# Side-chain swaps in a minibinder against Suppressor of organelle fusion 1

A valine on one of the target's helices lay beneath both helices of the starting minibinder, with polar and charged residues nearby. The target was Suppressor of organelle fusion 1 from Caenorhabditis elegans. All complexes were modeled and all binding outcomes predicted from them, with nothing measured.

Target sequence: MSHVSNSTDEVVRNYLAAKSMVTSLKAFDQESSFAKEANYQVDRCIDEMTDAIDKHDVDTLCAMWESWNARVFHSLDTEGIKQAQCYEASAYRLFLVRCVQKKNISKCNEFFRKMSSLTLNNPQWADWFAFPYNHHAKDTEPFRKYFDKTWIEIYYVSLHNFLSTSLANVSPSVIGTIVEGIARDPTGNDHVDFDEDLIDDFAVIAQCSAPVKRGHSKPSLRNLLKSLTSSKKPSPSTD

Starting binder, 69 residues: MLTEKQQRNIQFLHYYGLFRAGSQYLHLLLKAKNSPETSDELRKEVEEEIEDTLGDQRENRKMMRYYYS

Predicted complex (target, then binder):
Amino acid sequence: MSHVSNSTDEVVRNYLAAKSMVTSLKAFDQESSFAKEANYQVDRCIDEMTDAIDKHDVDTLCAMWESWNARVFHSLDTEGIKQAQCYEASAYRLFLVRCVQKKNISKCNEFFRKMSSLTLNNPQWADWFAFPYNHHAKDTEPFRKYFDKTWIEIYYVSLHNFLSTSLANVSPSVIGTIVEGIARDPTGNDHVDFDEDLIDDFAVIAQCSAPVKRGHSKPSLRNLLKSLTSSKKPSPSTD
Amino acid sequence: MLTEKQQRNIQFLHYYGLFRAGSQYLHLLLKAKNSPETSDELRKEVEEEIEDTLGDQRENRKMMRYYYS
Repeated sequence: MSHVSNSTDEVVRNYLAAKSMVTSLKAFDQESSFAKEANYQVDRCIDEMTDAIDKHDVDTLCAMWESWNARVFHSLDTEGIKQAQCYEASAYRLFLVRCVQKKNISKCNEFFRKMSSLTLNNPQWADWFAFPYNHHAKDTEPFRKYFDKTWIEIYYVSLHNFLSTSLANVSPSVIGTIVEGIARDPTGNDHVDFDEDLIDDFAVIAQCSAPVKRGHSKPSLRNLLKSLTSSKKPSPSTD
Repeated sequence: MLTEKQQRNIQFLHYYGLFRAGSQYLHLLLKAKNSPETSDELRKEVEEEIEDTLGDQRENRKMMRYYYS
């Protein structure tokens, strides 16, 4: 079976080599290696976090988040810090859910004891003190989503992407910037308000970069995604 | 002129790029799923696409790990 990959990075590198751009080629190779190592650290962090949650290890879980807060998240803007806090809170809620699923209520009590500075007098946590004793939590808000396998997988994919973006901001690279540039919103870390032309470009790029085998034979889905971006197109009038 | 290490780095970055693009696509699909303007029929299509995209992301992460070493 022939190799299926003609990556954008390979094309860029071949272009630099063909033009004899020796300094740029050296920088490309160095920054490519740096981006690889940074993303590997993110990937390992996700595995270690899921392992800490599965093992009910509150100390390891909290130490991981403290490390990221101190080393990476402190340099984000206000919106980025808020996003990081939301990811952290969700990780702790997944920890509590896992503990209850394994009937380890003592680990829930240990969490609340150790994390009282985060949870006490905090409306975001008010419902969670009684959570370990709520036999209907799986079907009630705000707990239901943390039992949903699909939501949990989306959370980890989203977190992986957020950590990768945040680490690139601390140690930016040209290659990381090129890969991320198609999704970057210059007004902040929220990428939900894309221009229609930009959304079309992302869809084409994703199809070219994604496995071709799945393709998009669903024109109604494509039209729906386009309509969402059209309704958000900036108006020359205010607000 | 590519060394084996350089070839593996390029493949890693290829799948890393696919993973990052797939994450943005997943975000767009979530907006579509949660939009009140999405019909029930289209919402089912969006949910199926989300599952397919998560499958792609599992494969992309697997390939990144393979080409890391």

Each mutant was made from the baseline, the best design up to that point, and compared with it. Swapped residues always belong to the binder, and their contact partners to the target.

## Mutant 1: L28W and R65K

Binder Leu28, in helix 1, rested on target Leu225, while Arg65, in helix 2, formed salt bridges with Asp43 and Asp47. Scored against the target, the mutant showed essentially no change in predicted affinity. Trp28 reached Gln207, Cys208 and Thr229, and Lys65 kept both bridges, suggesting that either positive side chain served.

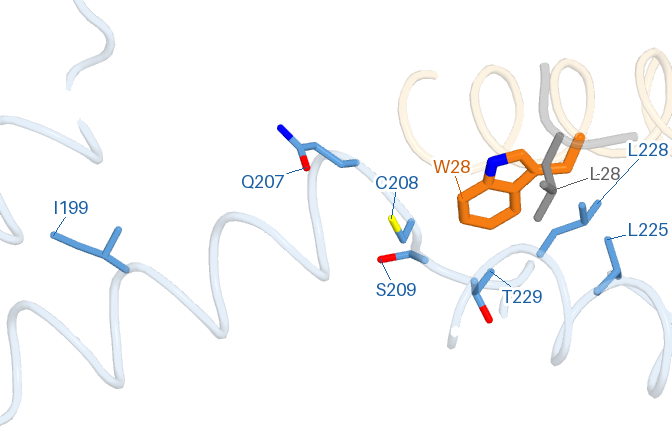
L28W near target Gln207, Cys208, Leu225 and Thr229, with the old side chain gray, the new one orange and target residues blue. The close-ups each come from a single predicted structure, whose polar contacts are dashed; the discussion ignores those that don't recur across predictions.

## Mutant 2: L28Q and R61Q

Glutamine replaced both Leu28, on target Leu225, and helix 2's Arg61, which paired with Asp43 and Asp47. Predicted binding was enhanced, and this became the baseline. Gln28 only grazed Leu225 and Thr229, as Gln61 did Val157 and His160. The gain may have come from a shift that brought binder Phe12 onto Ala35 and Leu13 onto Phe28.

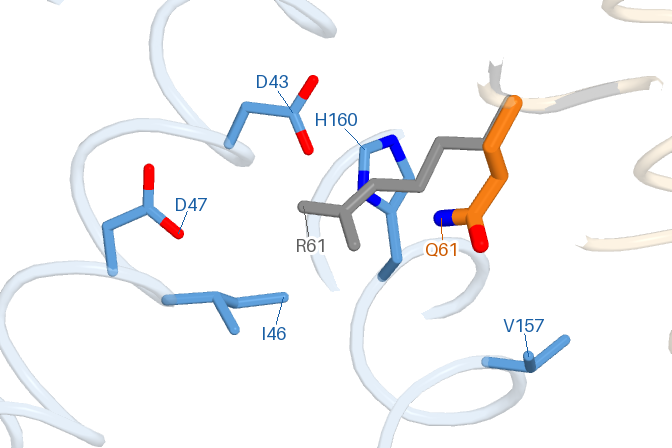
R61Q with target Asp43, Asp47, Val157 and His160.

## Mutant 3: K31A and E49D

Binder Lys31 brushed target Leu228, and Glu49, in helix 2, lay against Leu221. Under these swaps the modeled interface became slightly stronger, and both were carried forward. Ala31 remained marginal, while Asp49 formed a salt bridge with Arg214, plausibly a better partner for an acid than leucine.

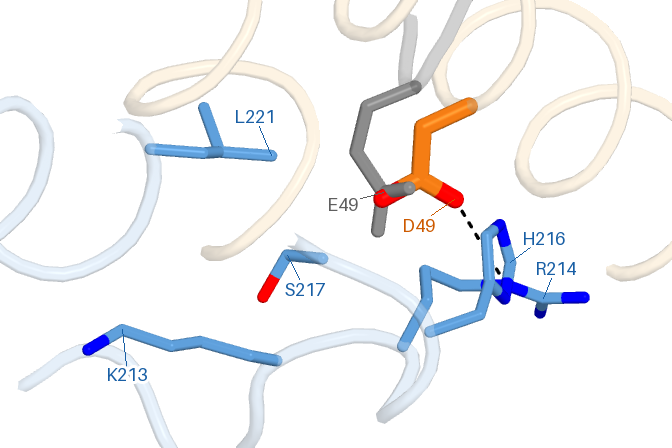
E49D with target Arg214 and Leu221.

## Mutant 4: Y25D and Q61W

Tyr25, in helix 1, covered the target loop at Val212, Lys213 and Arg214, while Gln61 skimmed Val157 and His160. The mutant lost predicted affinity and was dropped. Asp25 paired with Arg222, and Trp61 hydrogen-bonded to Asp43 and contacted Ile46, Tyr156, Val157 and His160. Losing the ring's cover or accommodating tryptophan may have outweighed these additions.

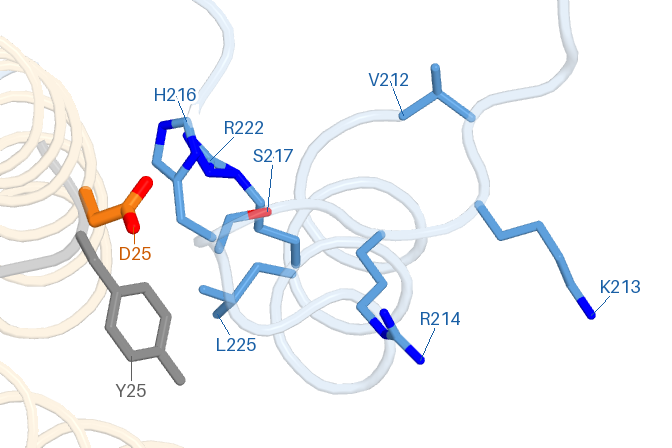
Y25D with target Val212, Lys213, Arg214 and Arg222.

## Mutant 5: I10V and Y68G

Binder Ile10 touched target Asp9, Glu10 and Arg13. Tyr68, in the binder's tail, lay across Asn39, Tyr40 and Asp43, with hydrogen bonds to Lys36, Asn39 and Asp43. Predicted binding was greatly diminished. Val10 moved to Phe28, and Gly68 scarcely reached Lys36. Both swaps removed packing surface, a possible cost that could not be assigned to either alone.

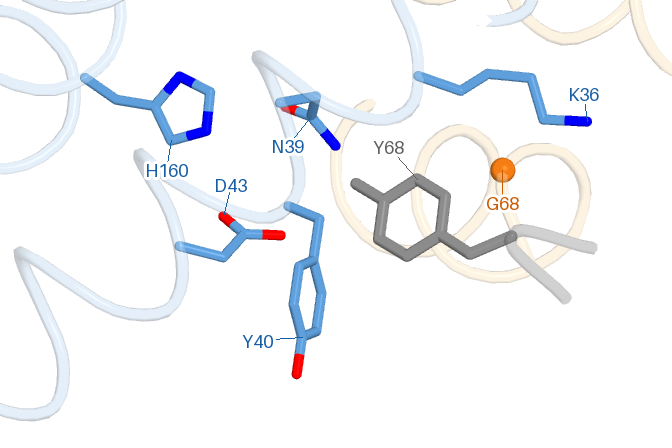
Y68G with target Lys36, Asn39, Tyr40 and Asp43.

## Mutant 6: Q11M and Y68A

Binder Gln11 had only glancing contact with target His3, while Tyr68 occupied the patch around Tyr40. The modeled interface became far weaker. Met11 brushed Asn14 and Ser209, and Ala68 touched only Lys36. Loss of the tyrosine's packing and hydrogen bonds may have hurt this baseline, though methionine could also have contributed.

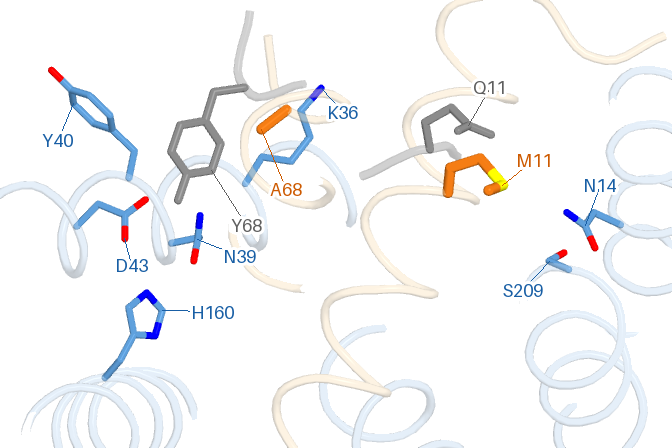
Y68A and Q11M with target Asn14, Lys36, Tyr40 and Ser209.

## Mutant 7: H27F and Q57G

His27, in helix 1, contacted target Ile205, and Gln57, in helix 2, rested on Val157. Scoring predicted a large loss in affinity. Phe27 touched Ser158, Ile205, Ala206 and Ser209, but Gly57 had no lasting partner. Glycine may have loosened helix 2 as well as giving up the valine contact.

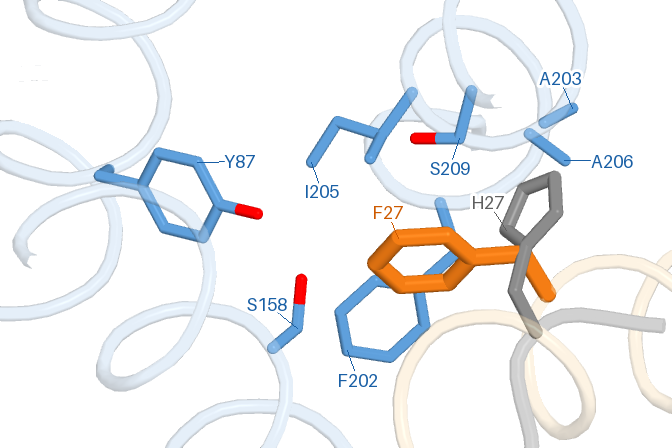
H27F with target Ser158, Ile205, Ala206 and Ser209.

## Mutant 8: Y16R and S23T

In helix 1, Tyr16 touched target Asn39 and hydrogen-bonded to Ser164, while Ser23 met Asn161. Predicted binding was slightly enhanced, making this the baseline. Arg16 hardly engaged Ala35 and Asn39, whereas Thr23 fitted against Val157, Ser158 and Asn161. Threonine's extra methyl group may have improved the fit, although that swap was not tested alone.

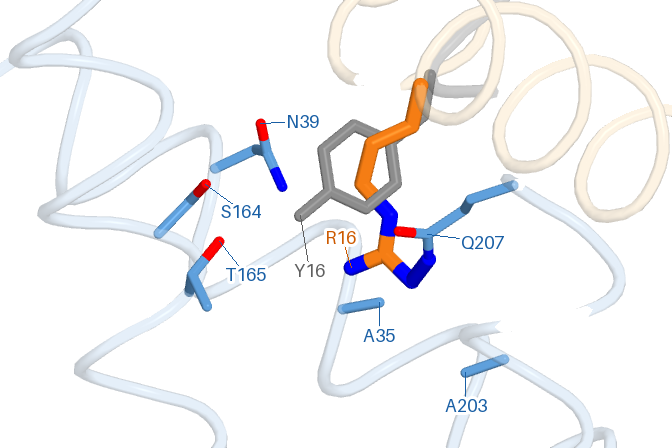
Y16R with target Ala35, Asn39 and Ser164.

## Mutant 9: R16Q and Y68G

Binder Arg16 lay loosely by target Ala35 and Asn39, and Tyr68 still held the Tyr40 patch. The modeled interface became neither clearly stronger nor weaker, so the baseline stood. Gln16 grazed Ala35, and Gly68 grazed Lys36. The tyrosine was dispensable here, perhaps because the shifted binder gained contacts from its Gln11 to Val4 and Asp9.

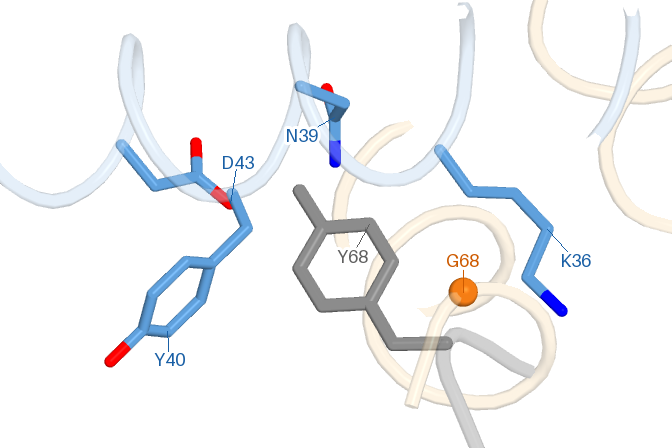
Y68G beside target Lys36, Asn39, Tyr40 and Asp43.

## Mutant 10: H14Y and Q24N

Neither His14 nor Gln24, both in helix 1, had a consistent target partner. Predicted affinity was about the same, and neither swap was kept. Tyr14 reached Val4 and Ser209, hydrogen-bonding to the latter's backbone, while Asn24 stayed unengaged. Losses elsewhere, including binder Leu30's contact with Trp151, may have offset the additions.

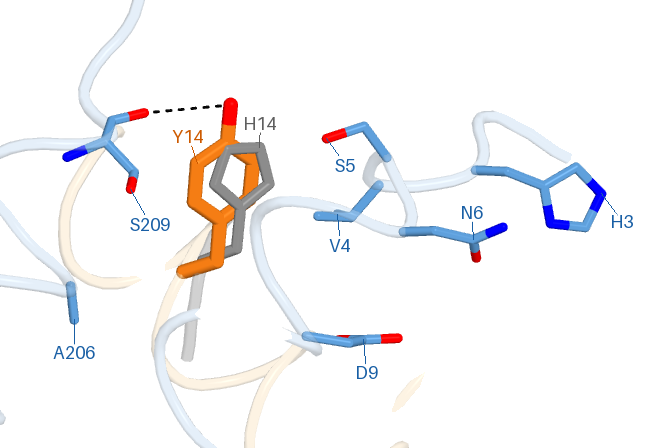
H14Y with target Val4 and Ser209.

## Mutant 11: I10D and L54N

Binder Ile10 now sat on target Phe28, and Leu54, in helix 2, on Glu153 and Ile154. Predicted binding was sharply diminished. The mutant could not be placed reliably, leaving its contacts unknown. Making two hydrophobic contact residues polar probably removed favorable burial.

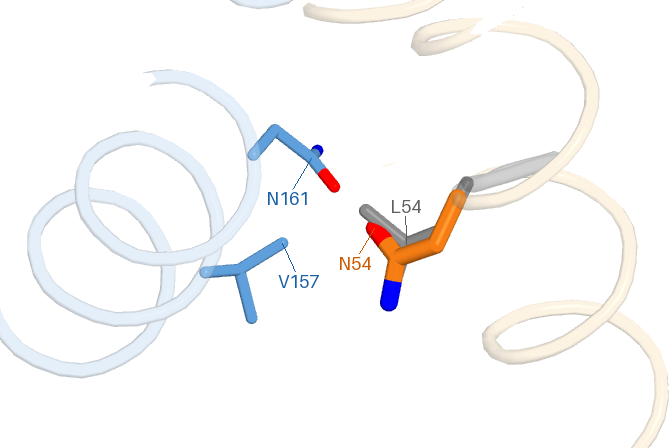
L54N with target Val157 and Asn161, the old binder overlaid on the new pose.

## Mutant 12: Q11N and F19D

Binder Gln11 had no stable contact, while Phe19, midway along helix 1, nestled against target Val157, His160 and Asn161. The modeled interface became weaker. Asn11 picked up Val4, but Asp19 retained only a faint touch on His160. A short, charged side chain was probably a poor substitute for the ring beside the valine.

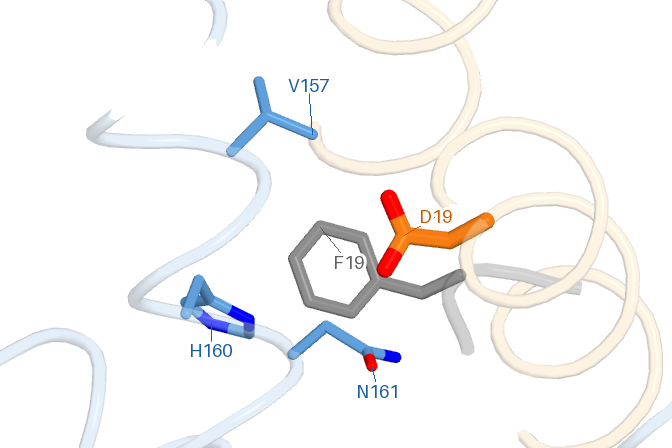
F19D with target Val157, His160 and Asn161.

## Mutant 13: Q6R and Y67E

Gln6, early in helix 1, hydrogen-bonded to target Asp29, and Tyr67, ending helix 2, bonded through its backbone to Lys36. The mutant showed a loss in predicted affinity. Arg6 bridged to Asp29 but also pressed against Arg13, and Glu67 hardly met Lys36. Repulsion between the arginines or the missing backbone bond could explain the loss.

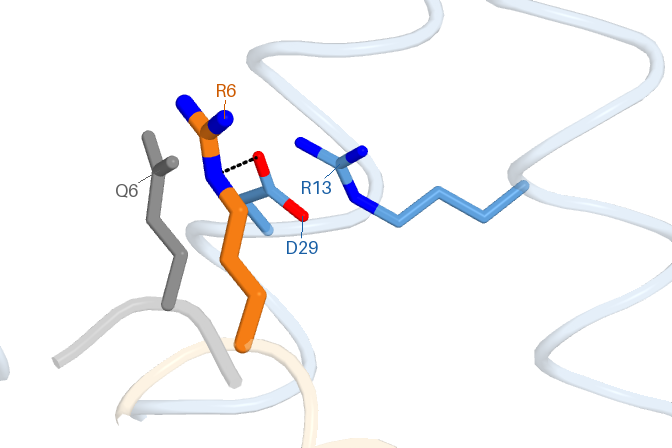
Q6R with target Arg13 and Asp29.

## Mutant 14: F12T and H14T

Binder Phe12 spanned target Ala35, Lys36 and Asn39, while His14 had no regular partner. Predicted binding was greatly diminished. Thr12 kept only Lys36, and Thr14 touched Asp9. Threonine was probably too small to replace the ring, and two beta-branched residues may also have strained helix 1.

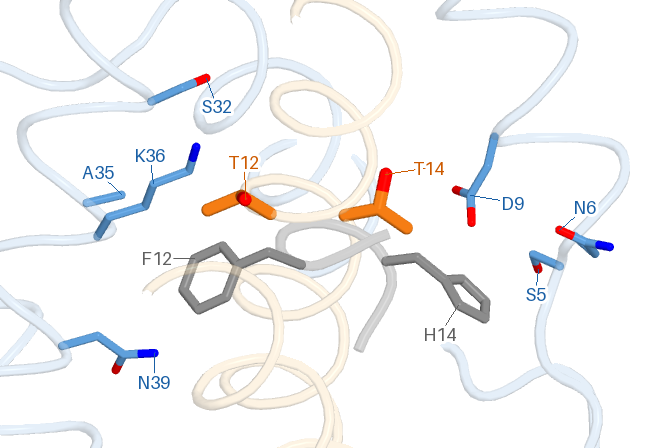
F12T and H14T with target Asp9, Ala35, Lys36 and Asn39.

## Mutant 15: R20Q and Q57I

Binder Arg20 hydrogen-bonded to target Thr165, and Gln57 leaned on Val157. The modeled interface stayed about as strong, leaving the baseline in place. Gln20 only skirted Asn161, Thr165 and Cys208, while Ile57 preserved the valine contact. Medium size may have mattered more than polarity at position 57.

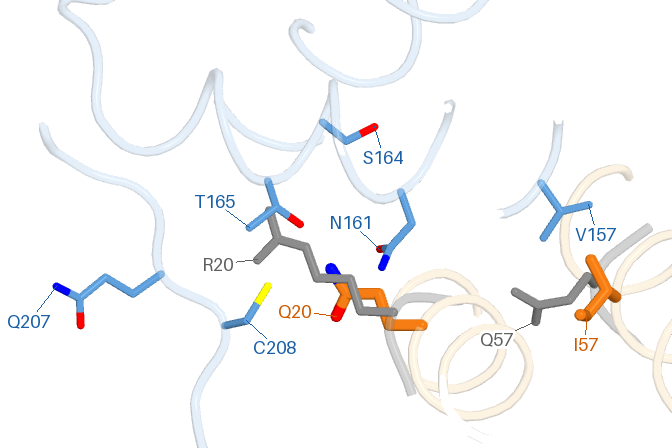
R20Q and Q57I with target Val157, Asn161 and Thr165.

## Mutant 16: N9D and H27N

Binder Asn9 touched target Ser32 and hydrogen-bonded to Lys36, while His27 now lay against Ser158 and bonded to it. Scoring predicted a loss in affinity. Asp9 gained a salt bridge to Lys36 and a hydrogen bond to Ser32 but approached Asp29, and Asn27 lost the Ser158 bond. That loss, or repulsion between the acids, may have outweighed the gains.

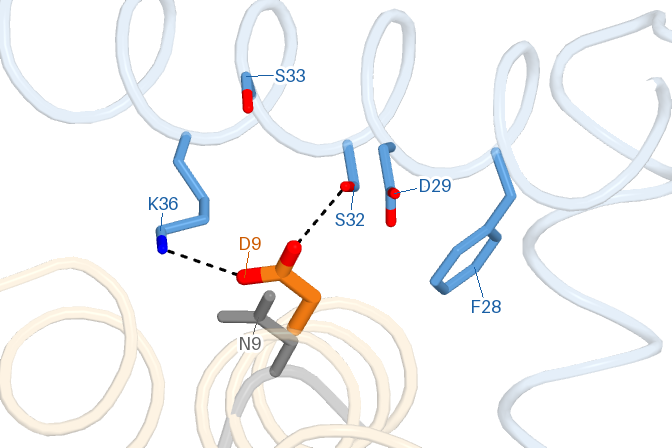
N9D with target Asp29, Ser32 and Lys36.

## Mutant 17: H14Y and Y68G

Binder His14 lacked a firm contact, whereas Tyr68 covered target Asn39, Tyr40 and Asp43. Predicted binding was essentially unaffected, and the baseline remained. In a shifted pose, Tyr14 met Ile182, Ala183, Ala210 and Val212, while Gly68 just reached Lys36. The new hydrophobic packing may have compensated for the missing ring in the tail.

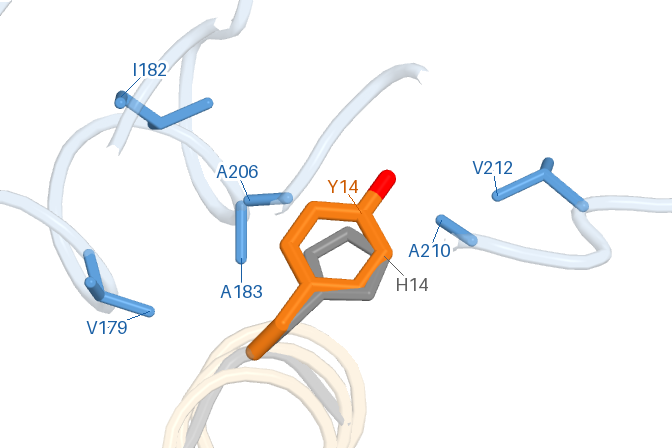
H14Y with target Ile182, Ala183, Ala210 and Val212, the old binder overlaid on the new pose.

## Mutant 18: D52W and Q57F

In helix 2, Asp52 brushed target Lys213, and Gln57 rested on Val157. The modeled interface became far weaker. Trp52 lay on Arg214 and made a backbone hydrogen bond to it, while Phe57 stayed on Val157. The added bulk may have displaced the binder, whose Thr23 and His27 both lost their packing against Ser158.

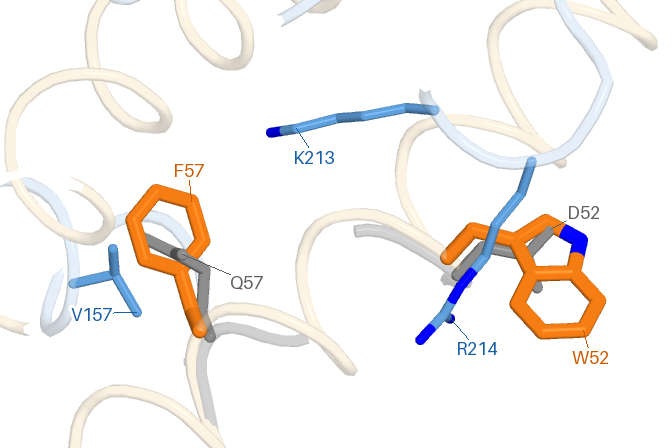
Q57F and D52W with target Val157, Lys213 and Arg214.

## The resulting design

Mutant 8 was the best overall, with far better predicted binding than the start. It carried L28Q, R61Q, K31A, E49D, Y16R and S23T.

Final sequence: MLTEKQQRNIQFLHYRGLFRAGTQYLHQLLAAKNSPETSDELRKEVEEDIEDTLGDQRENQKMMRYYYS

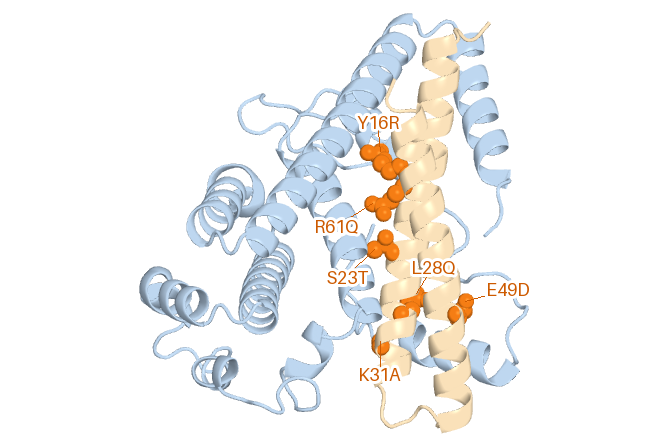
The final complex, with the target pale blue, the binder pale orange and side chains that differ from the start as orange spheres.

## What the target wanted

Because swaps came in pairs, preferences at single positions remained inferences. The predictions favored hydrophobic cover on the target's helices: binder Phe19 and Thr23 around Val157, Leu26, Leu30 and Leu54 on Ile154, Phe12 over Ala35 and Lys36, and Ile10 and Leu13 on Phe28. Binder position 57 suited a medium side chain, either glutamine or isoleucine.

Around that core, the favored design placed neutral hydrogen-bonding residues at binder positions 6, 9 and 27, facing Asp29, Lys36 and Ser158. Its Glu45, Asp56, Arg58 and Arg65 met opposite charges on target Lys218, Lys213, Glu153 and Asp43. Binder Tyr68 made extensive contacts but was dispensable in some combinations.

The predictions disfavored mutants that put small or polar residues at binder positions 10, 12, 19, 25 or 54, or glycine or phenylalanine at 57. They also argued against new charges at positions 6 and 9 beside like charges on the target, even when a salt bridge came with them.